# Mutating a minibinder against an LSM domain-containing protein

The target is an LSM domain-containing protein from Agaricineae: MPQQTDSAARTRLCRITKDLKGQKVRVAGRVLTYDVATGLIILIDEEHALLVDVSLALDSQSREWVPERLSTIMVIGDLERTDDPLTAPPMPTRSPALKMDRRHVLRAILVVPSPDLDLSLWNAVLKEDEEEKEV

The starting minibinder is: GDDESKEEKKEIIKKLKEMLLPLFDFMDKPSAEDMSKEQREQLMQYFQMQIKAAFEAMKELQKAAQ

Co-folded model of the target and the binder:
């Protein structure tokens, strides 16, 4: 029963659960779609997806950078769980089948375009860290 | 064999984790509204550089390992 006080939870999208509500998390994934009217991105990694609210983070960055579809980003933010499901951005015509809980939203503090980030290696680092702690 | 491959993978992953440590230590920013626009831009650029450096170094390690 560890008392956690360390850095923002380093987590893979598949590990986002209600247990993490209210915590600061750090995730990476690819942008599936971005709805500029709501400021919501659907972020994906493998078959998992997460709604990310980037409205405040992008305003603060003052660039006309728009998340490109399938570009890789790293996001640090606060995970919220809502009582009512959020309306997800419109899905592209040929969207993959995804597992997404529309009651989870990551309120982005920082969005980092990360074209050099290899998601396979990123996830391997996180997975090895998780396994090392299980003994 | 399998044991050598596991040890090499563990070493590569451990090195990548160390290079990404500055990203993993970001804890004290409670929300985007608490940082100025300039602070967020500087931090975003810093993390982009750290990510780029780490994964470029990893490509070199993977190439050397063949």
């Amino acid at each position: 029963m560890p008392q956690q006080t360390d850095s923002a939870a380093r987590t893979r999208l598949c590990r986002i659960t209600k247990d993490l509500k209210g915590q600061k998390v750090r995730v990476a994934g690819r942008v599936l779609t971005y709805d500029v009217a709501t400021g919501l991105i659907i972020l994906i990694d493998e078959e998992h997806a997460l709604l990310v609210d980037v409205s405040l983070a992008l305003d603060s960055q003052s660039r006309e950078w728009v998340p490109e579809r399938l570009s890789t980003i790293m996001v640090i933010g606060d995970l919220e769980r809502t009582d009512d499901p959020l309306t997800a951005p419109p899905m592209p015509t040929r969207s993959p089948a995804l597992k997404m809980d529309r009651r989870h939203v990551l309120r982005a503090i920082l969005v980092v375009p990360s074209p050099d980030l290899d998601l396979s290696l990123w996830n391997a680092v996180l997975k090895e860290d998780e396994e090392e702690k299980e003994v | 064999g399998d044991d050598e491959s596991k040890e090499e993978k563990k070493e590569i992953i451990k090195k990548l984790k160390e290079m990404l440590l500055p990203l993993f230590d970001f804890m004290d920013k409670p929300s985007a509204e608490d940082m100025s626009k300039e602070q967020r831009e500087q931090l975003m650029q810093y993390f982009q550089m750290q990510i780029k450096a780490a994964f470029e170094a990893m490509k070199e390690l993977q190439k050397a390992a063949q």

All structures and binding outcomes here are computed predictions, not measurements.

## Step 1: Leu20Tyr

Q: Leu20, in the binder's first helix, rests against target Trp122. Does Leu20Tyr help, hurt or make no difference?

A: It hurts predicted binding badly, so the starting design remains the current lead. No reliable bound arrangement emerges; perhaps tyrosine is too bulky or polar here.

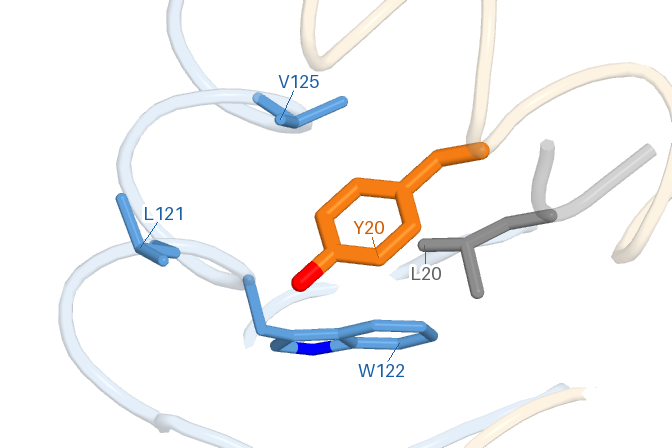
Leu20Tyr (old side chain gray, new orange) with target Leu121, Trp122 and Val125 (blue). Dashes in these pictures mark polar contacts in a single prediction; the discussion ignores those that don't recur across predictions.

## Step 2: Lys37Arg

Q: Lys37, in the binder's second helix, touches target Ser60. Is the Lys37Arg variant a poorer binder?

A: No, it is predicted to be equivalent and is not kept. Arginine adds a hydrogen bond to the target's Asp59 backbone, but repulsion from target Arg63 may cancel the benefit.

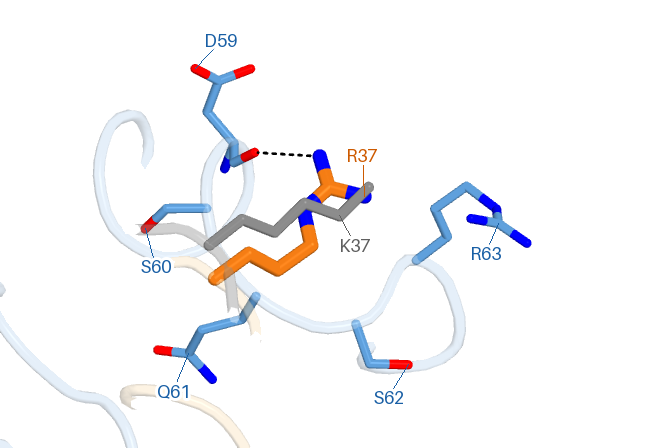
Lys37Arg with target Asp59, Ser60 and Arg63.

## Step 3: Ile13Lys, Pro30Val and Phe55Trp

Q: First-helix Ile13 contacts target Ala124 and Val125, loop residue Pro30 grazes target Lys24, and second-helix Phe55 covers target Asp116 through Asp118 and Leu121. With Ile13Lys, Pro30Val and Phe55Trp, how would affinity compare?

A: Predicted affinity is lower. Lys13 forms a salt bridge with target Glu128, and the other two gain hydrogen bonds. Lost packing on target Ile76 and Ser114 may outweigh these gains.

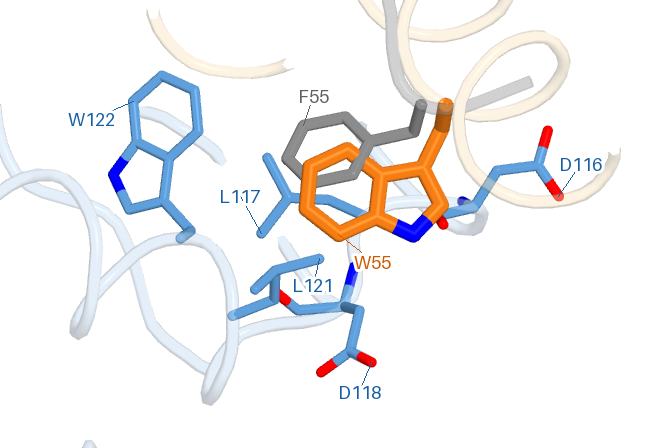
Phe55Trp with target Asp116, Leu117, Asp118 and Leu121.

## Step 4: Leu21Phe

Q: First-helix Leu21 has no lasting contact with the target. Is Leu21Phe helpful, harmful or neutral?

A: It helps predicted binding greatly and becomes the current lead. The ring nestles against target Arg10, Trp122, Val125, Leu126 and Asp129, probably covering a partly hydrophobic surface that leucine left bare. Binder Asp25 also gains a salt bridge to target Arg10.

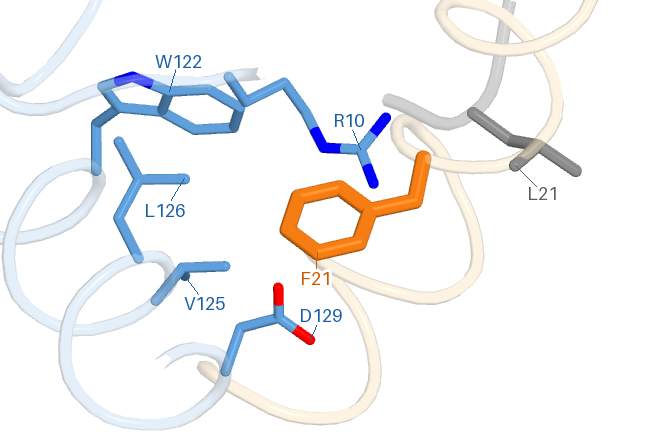
Leu21Phe with target Arg10, Trp122, Val125, Leu126 and Asp129.

## Step 5: Phe21Tyr, Ala32Gly and Ile51Asn

Q: Phe21 occupies that patch, loop residue Ala32 touches target Ile109, and second-helix Ile51 meets target Met74 and Leu117. Do Phe21Tyr, Ala32Gly and Ile51Asn make a poorer binder?

A: Yes, a far poorer one by prediction, with no dependable docking. Polar groups at hydrophobic contacts or a floppier loop could be responsible.

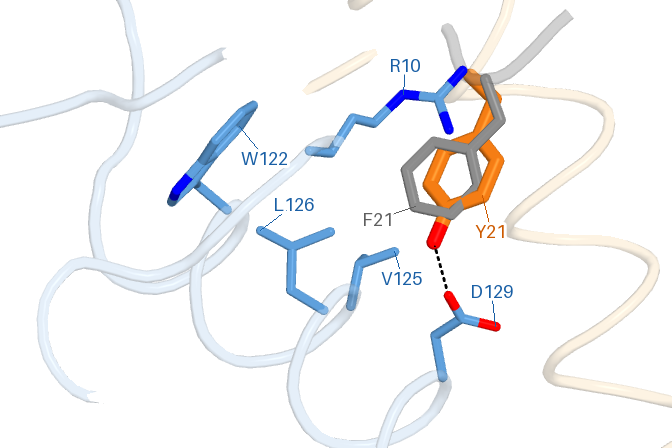
Phe21Tyr with target Arg10, Trp122 and Leu126.

## Step 6: Ile13Thr, Asp28Glu and Pro30Leu

Q: Ile13 contacts target Ala124, Val125 and Glu128. Asp28, ending the first helix, pairs with target Arg26, and Pro30 skims target Lys24. Imagine Ile13Thr, Asp28Glu and Pro30Leu together: where would affinity go?

A: Much lower, according to the prediction. Glu28 preserves the salt bridge, but Leu30 makes no steady contact, and binder Leu43 and Phe47 leave target Leu110. Changes around the loop may unsettle the second helix.

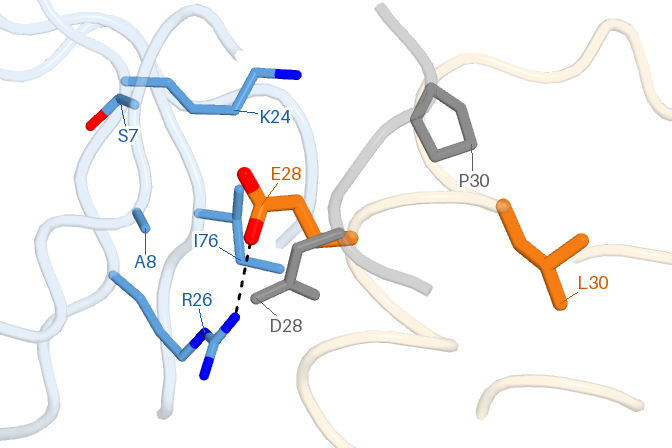
Asp28Glu and Pro30Leu with target Lys24, Arg26 and Ile76.

## Step 7: Phe21Met

Q: Phe21 sits between target Arg10 and the helix bearing target Trp122. How would you rate Phe21Met?

A: It hurts predicted binding severely. Methionine only brushes target Arg10 and Asp129, suggesting that a flexible hydrophobic chain cannot replace the broad, flat ring.

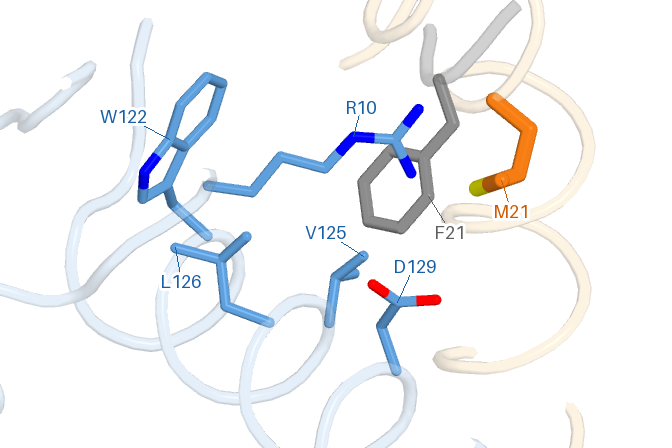
Phe21Met with target Arg10, Trp122 and Asp129.

## Step 8: Leu20Val, Asp25Thr and Pro30Asp

Q: Leu20 touches target Trp122, first-helix Asp25 bonds with target Ser7 and Arg10, and Pro30 grazes target Lys24. Do Leu20Val, Asp25Thr and Pro30Asp weaken binding?

A: Yes, predicted binding is far weaker, and the binder's placement is uncertain. Threonine cannot keep the salt bridge to target Arg10, though any of the three could contribute.

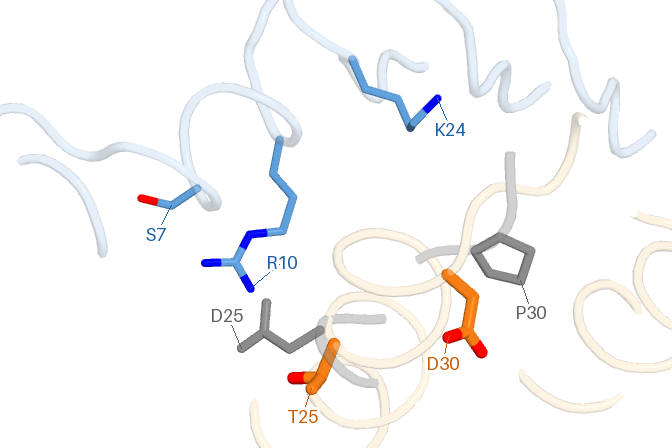
Asp25Thr and Pro30Asp with target Ser7, Arg10 and Lys24.

## Step 9: Leu16Lys, Asp28His and Lys29Leu

Q: First-helix Leu16 lies against target Leu121 and Val125, Asp28 pairs with target Arg26, and loop residue Lys29 bonds through its backbone to target Lys24. How would affinity compare after Leu16Lys, Asp28His and Lys29Leu?

A: Computed affinity is lower, and the binder shifts. Leu29 finds target Ile76, but Lys16 loses target Leu121 and His28 disengages. Losing both hydrophobic packing and a salt bridge is a plausible cause.

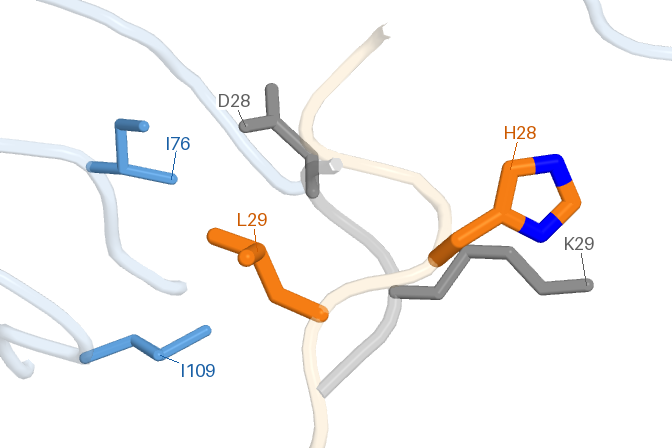
Asp28His and Lys29Leu with target Ile76 and Ile109, the old binder overlaid on the new pose.

## Step 10: Arg40Lys

Q: Second-helix Arg40 touches target Ser60 and hydrogen-bonds to the target's Ile109 backbone. Does Arg40Lys help, hurt or neither?

A: It is neutral in the prediction, and the current lead stays. Lysine makes only glancing contacts, so that hydrogen bond probably matters little.

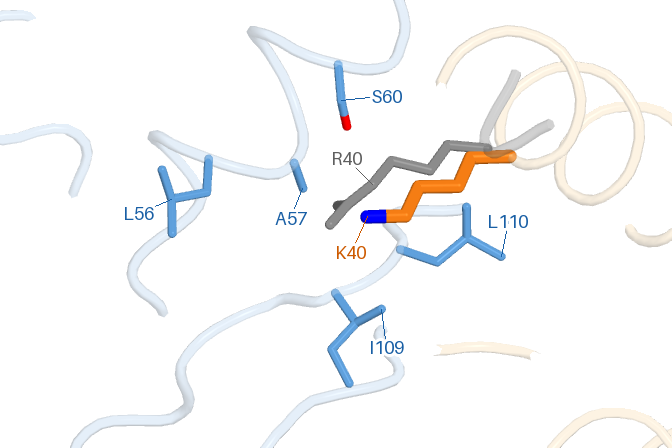
Arg40Lys with target Ser60, Ile109 and Leu110.

## Step 11: Lys14Arg, Lys29Arg and Phe47Gln

Q: First-helix Lys14 has no steady target partner, Lys29's backbone bonds to target Lys24, and second-helix Phe47 rests on target Leu110 and Val112. Do Lys14Arg, Lys29Arg and Phe47Gln make a poorer binder?

A: No, it is predicted to be better and becomes the current lead. Arg29 keeps the backbone bond and reaches target Asp6 and Ser7. Gln47 retains target Val112 and hydrogen-bonds to target Arg26, while Arg14 stays unengaged. The new polar contacts may explain the gain, but no single mutation can be credited.

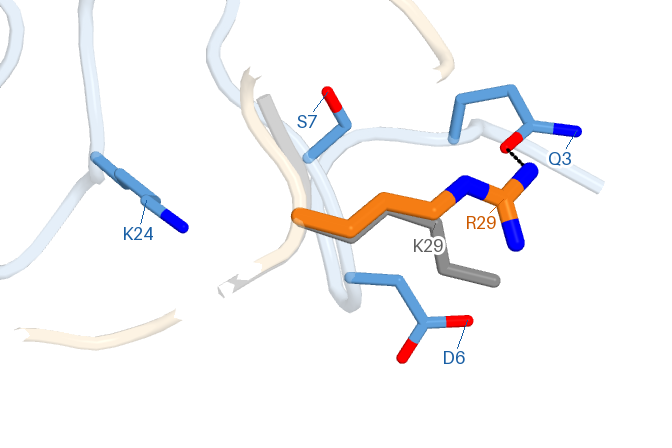
Lys29Arg with target Asp6, Ser7 and Lys24.

## Step 12: Arg40Tyr, Leu43Met and Phe55Tyr

Q: Along the second helix, Arg40 now only skims the target, Leu43 touches target Leu110, and Phe55 spans target Asp116 through Asp118, Leu121 and Trp122. Imagine Arg40Tyr, Leu43Met and Phe55Tyr: how would affinity compare?

A: Modelled affinity is much lower. Tyr40 bonds to the target's Val111 backbone, but Met43 loses contact and Tyr55 gives up target Asp116 and Trp122. The lost packing probably dominates.

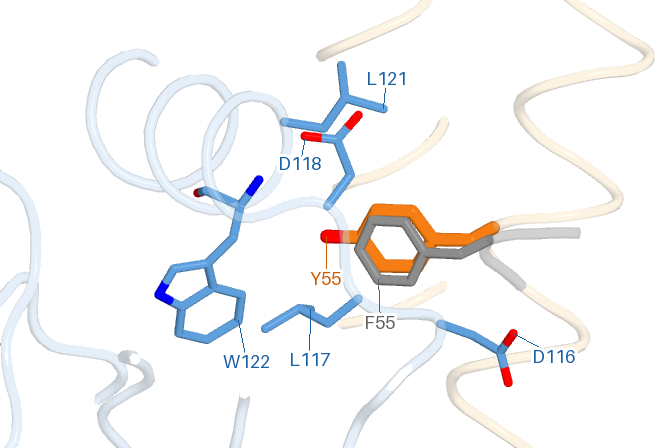
Phe55Tyr with target Asp116, Leu117, Leu121 and Trp122.

## Step 13: Leu20Tyr, Pro30Leu and Arg40Lys

Q: Leu20 meets target Trp122, Pro30's backbone now bonds to target Lys24, and Arg40 hovers near target Leu56 and Leu110. How would you rate Leu20Tyr, Pro30Leu and Arg40Lys together?

A: They hurt predicted binding. Lys40 bonds to the target's Leu56 backbone, but Tyr20 and Leu30 hold no steady contacts. Since Arg40Lys alone was neutral earlier, the other two are likelier causes.

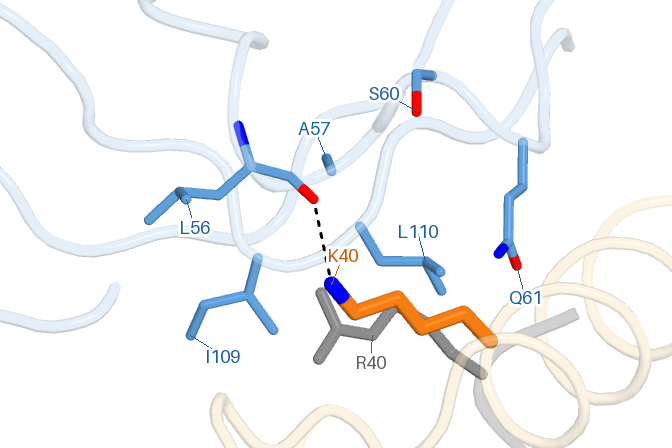
Arg40Lys with target Leu56, Ser60 and Leu110.

## Step 14: Arg29Phe

Q: Arg29 contacts target Asp6, Ser7 and Lys24. Is the Arg29Phe variant a poorer binder than the current lead?

A: Yes, it is predicted to be far poorer. Phe29 packs against target Lys24 and Ile76, but binder Phe21 loses target Trp122 and binder Asp25 loses target Ser7. Accommodating the ring may disturb more valuable contacts.

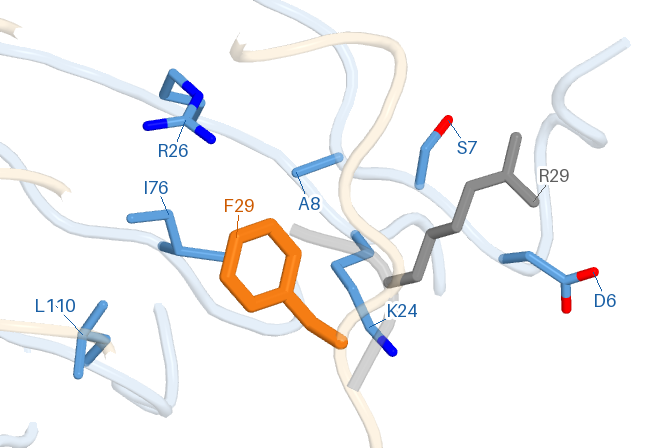
Arg29Phe with target Asp6, Ser7, Lys24 and Ile76.

## Step 15: Leu20Tyr

Q: Leu20 still leans on target Trp122. Imagine the current lead changed only by Leu20Tyr: how would affinity compare?

A: Predicted affinity is lower. Tyrosine finds no stable partner, and binder Ile12 and Leu16 lose target Leu121 and Val125, respectively. The larger ring may unseat the first helix.

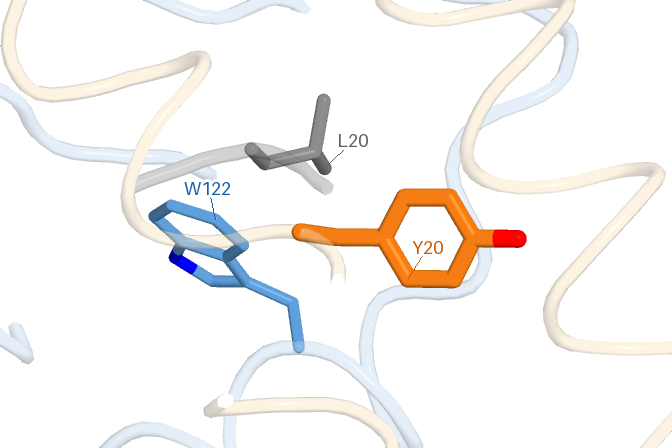
Leu20Tyr with target Trp122.

## Step 16: Lys9Arg

Q: Lys9, early in the first helix, makes no persistent target contact. Is Lys9Arg helpful, harmful or neutral?

A: It is predicted to be neutral and is not kept. Arginine just reaches target Leu121 and Ala124, probably too lightly to matter.

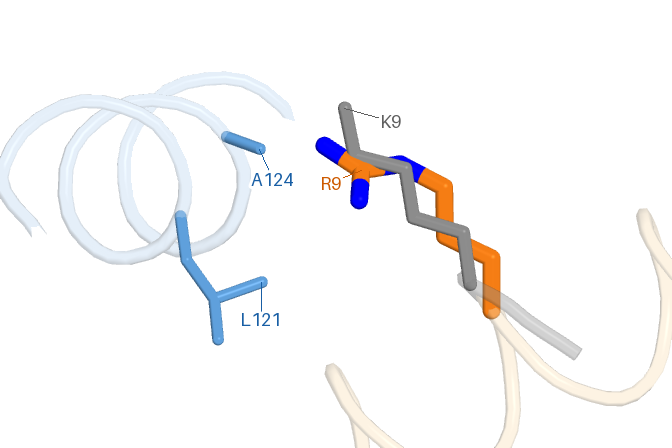
Lys9Arg with target Leu121 and Ala124.

## The resulting design

The best design carries Lys14Arg, Leu21Phe, Lys29Arg and Phe47Gln. It has a confidently modelled interface and is predicted to bind far better than the start.

Its sequence is: GDDESKEEKKEIIRKLKEMLFPLFDFMDRPSAEDMSKEQREQLMQYQQMQIKAAFEAMKELQKAAQ

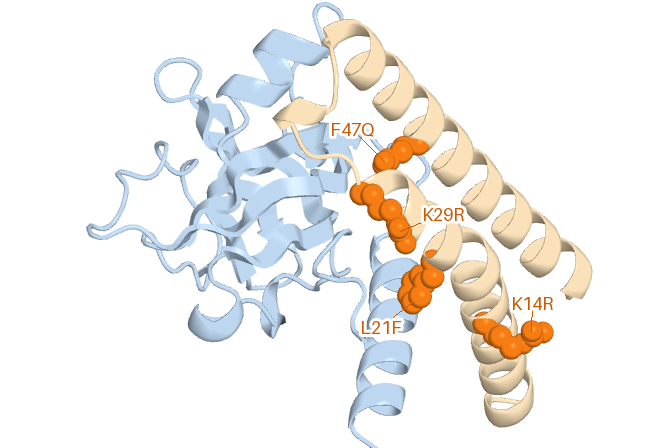
The final complex, with the target pale blue, the binder pale orange and the mutated side chains as orange spheres.

## What this target wants from a binder

The predictions favor a hydrophobic face against target Leu121, Trp122 and Val125. The clearest preferences are phenylalanine over leucine or methionine at binder position 21, and leucine over tyrosine at 20. Binder Ile13, Leu16, Leu43, Ile51 and Phe55 extend the packing, though these were changed only in combinations.

Around the loop, the favored design is more polar. Binder Asp25 and Asp28 pair with target Arg10 and Arg26, binder Arg29 lies beside target Asp6, and binder Gln47 hydrogen-bonds to target Arg26. Binder positions 9, 37 and 40 accept either lysine or arginine.

The predictions argue against phenylalanine at binder position 29 and, less directly, against replacing binder Pro30, since every combination that did so fared worse. They also discourage trading established hydrophobic packing for extra bulk, even when the larger side chain gains a hydrogen bond.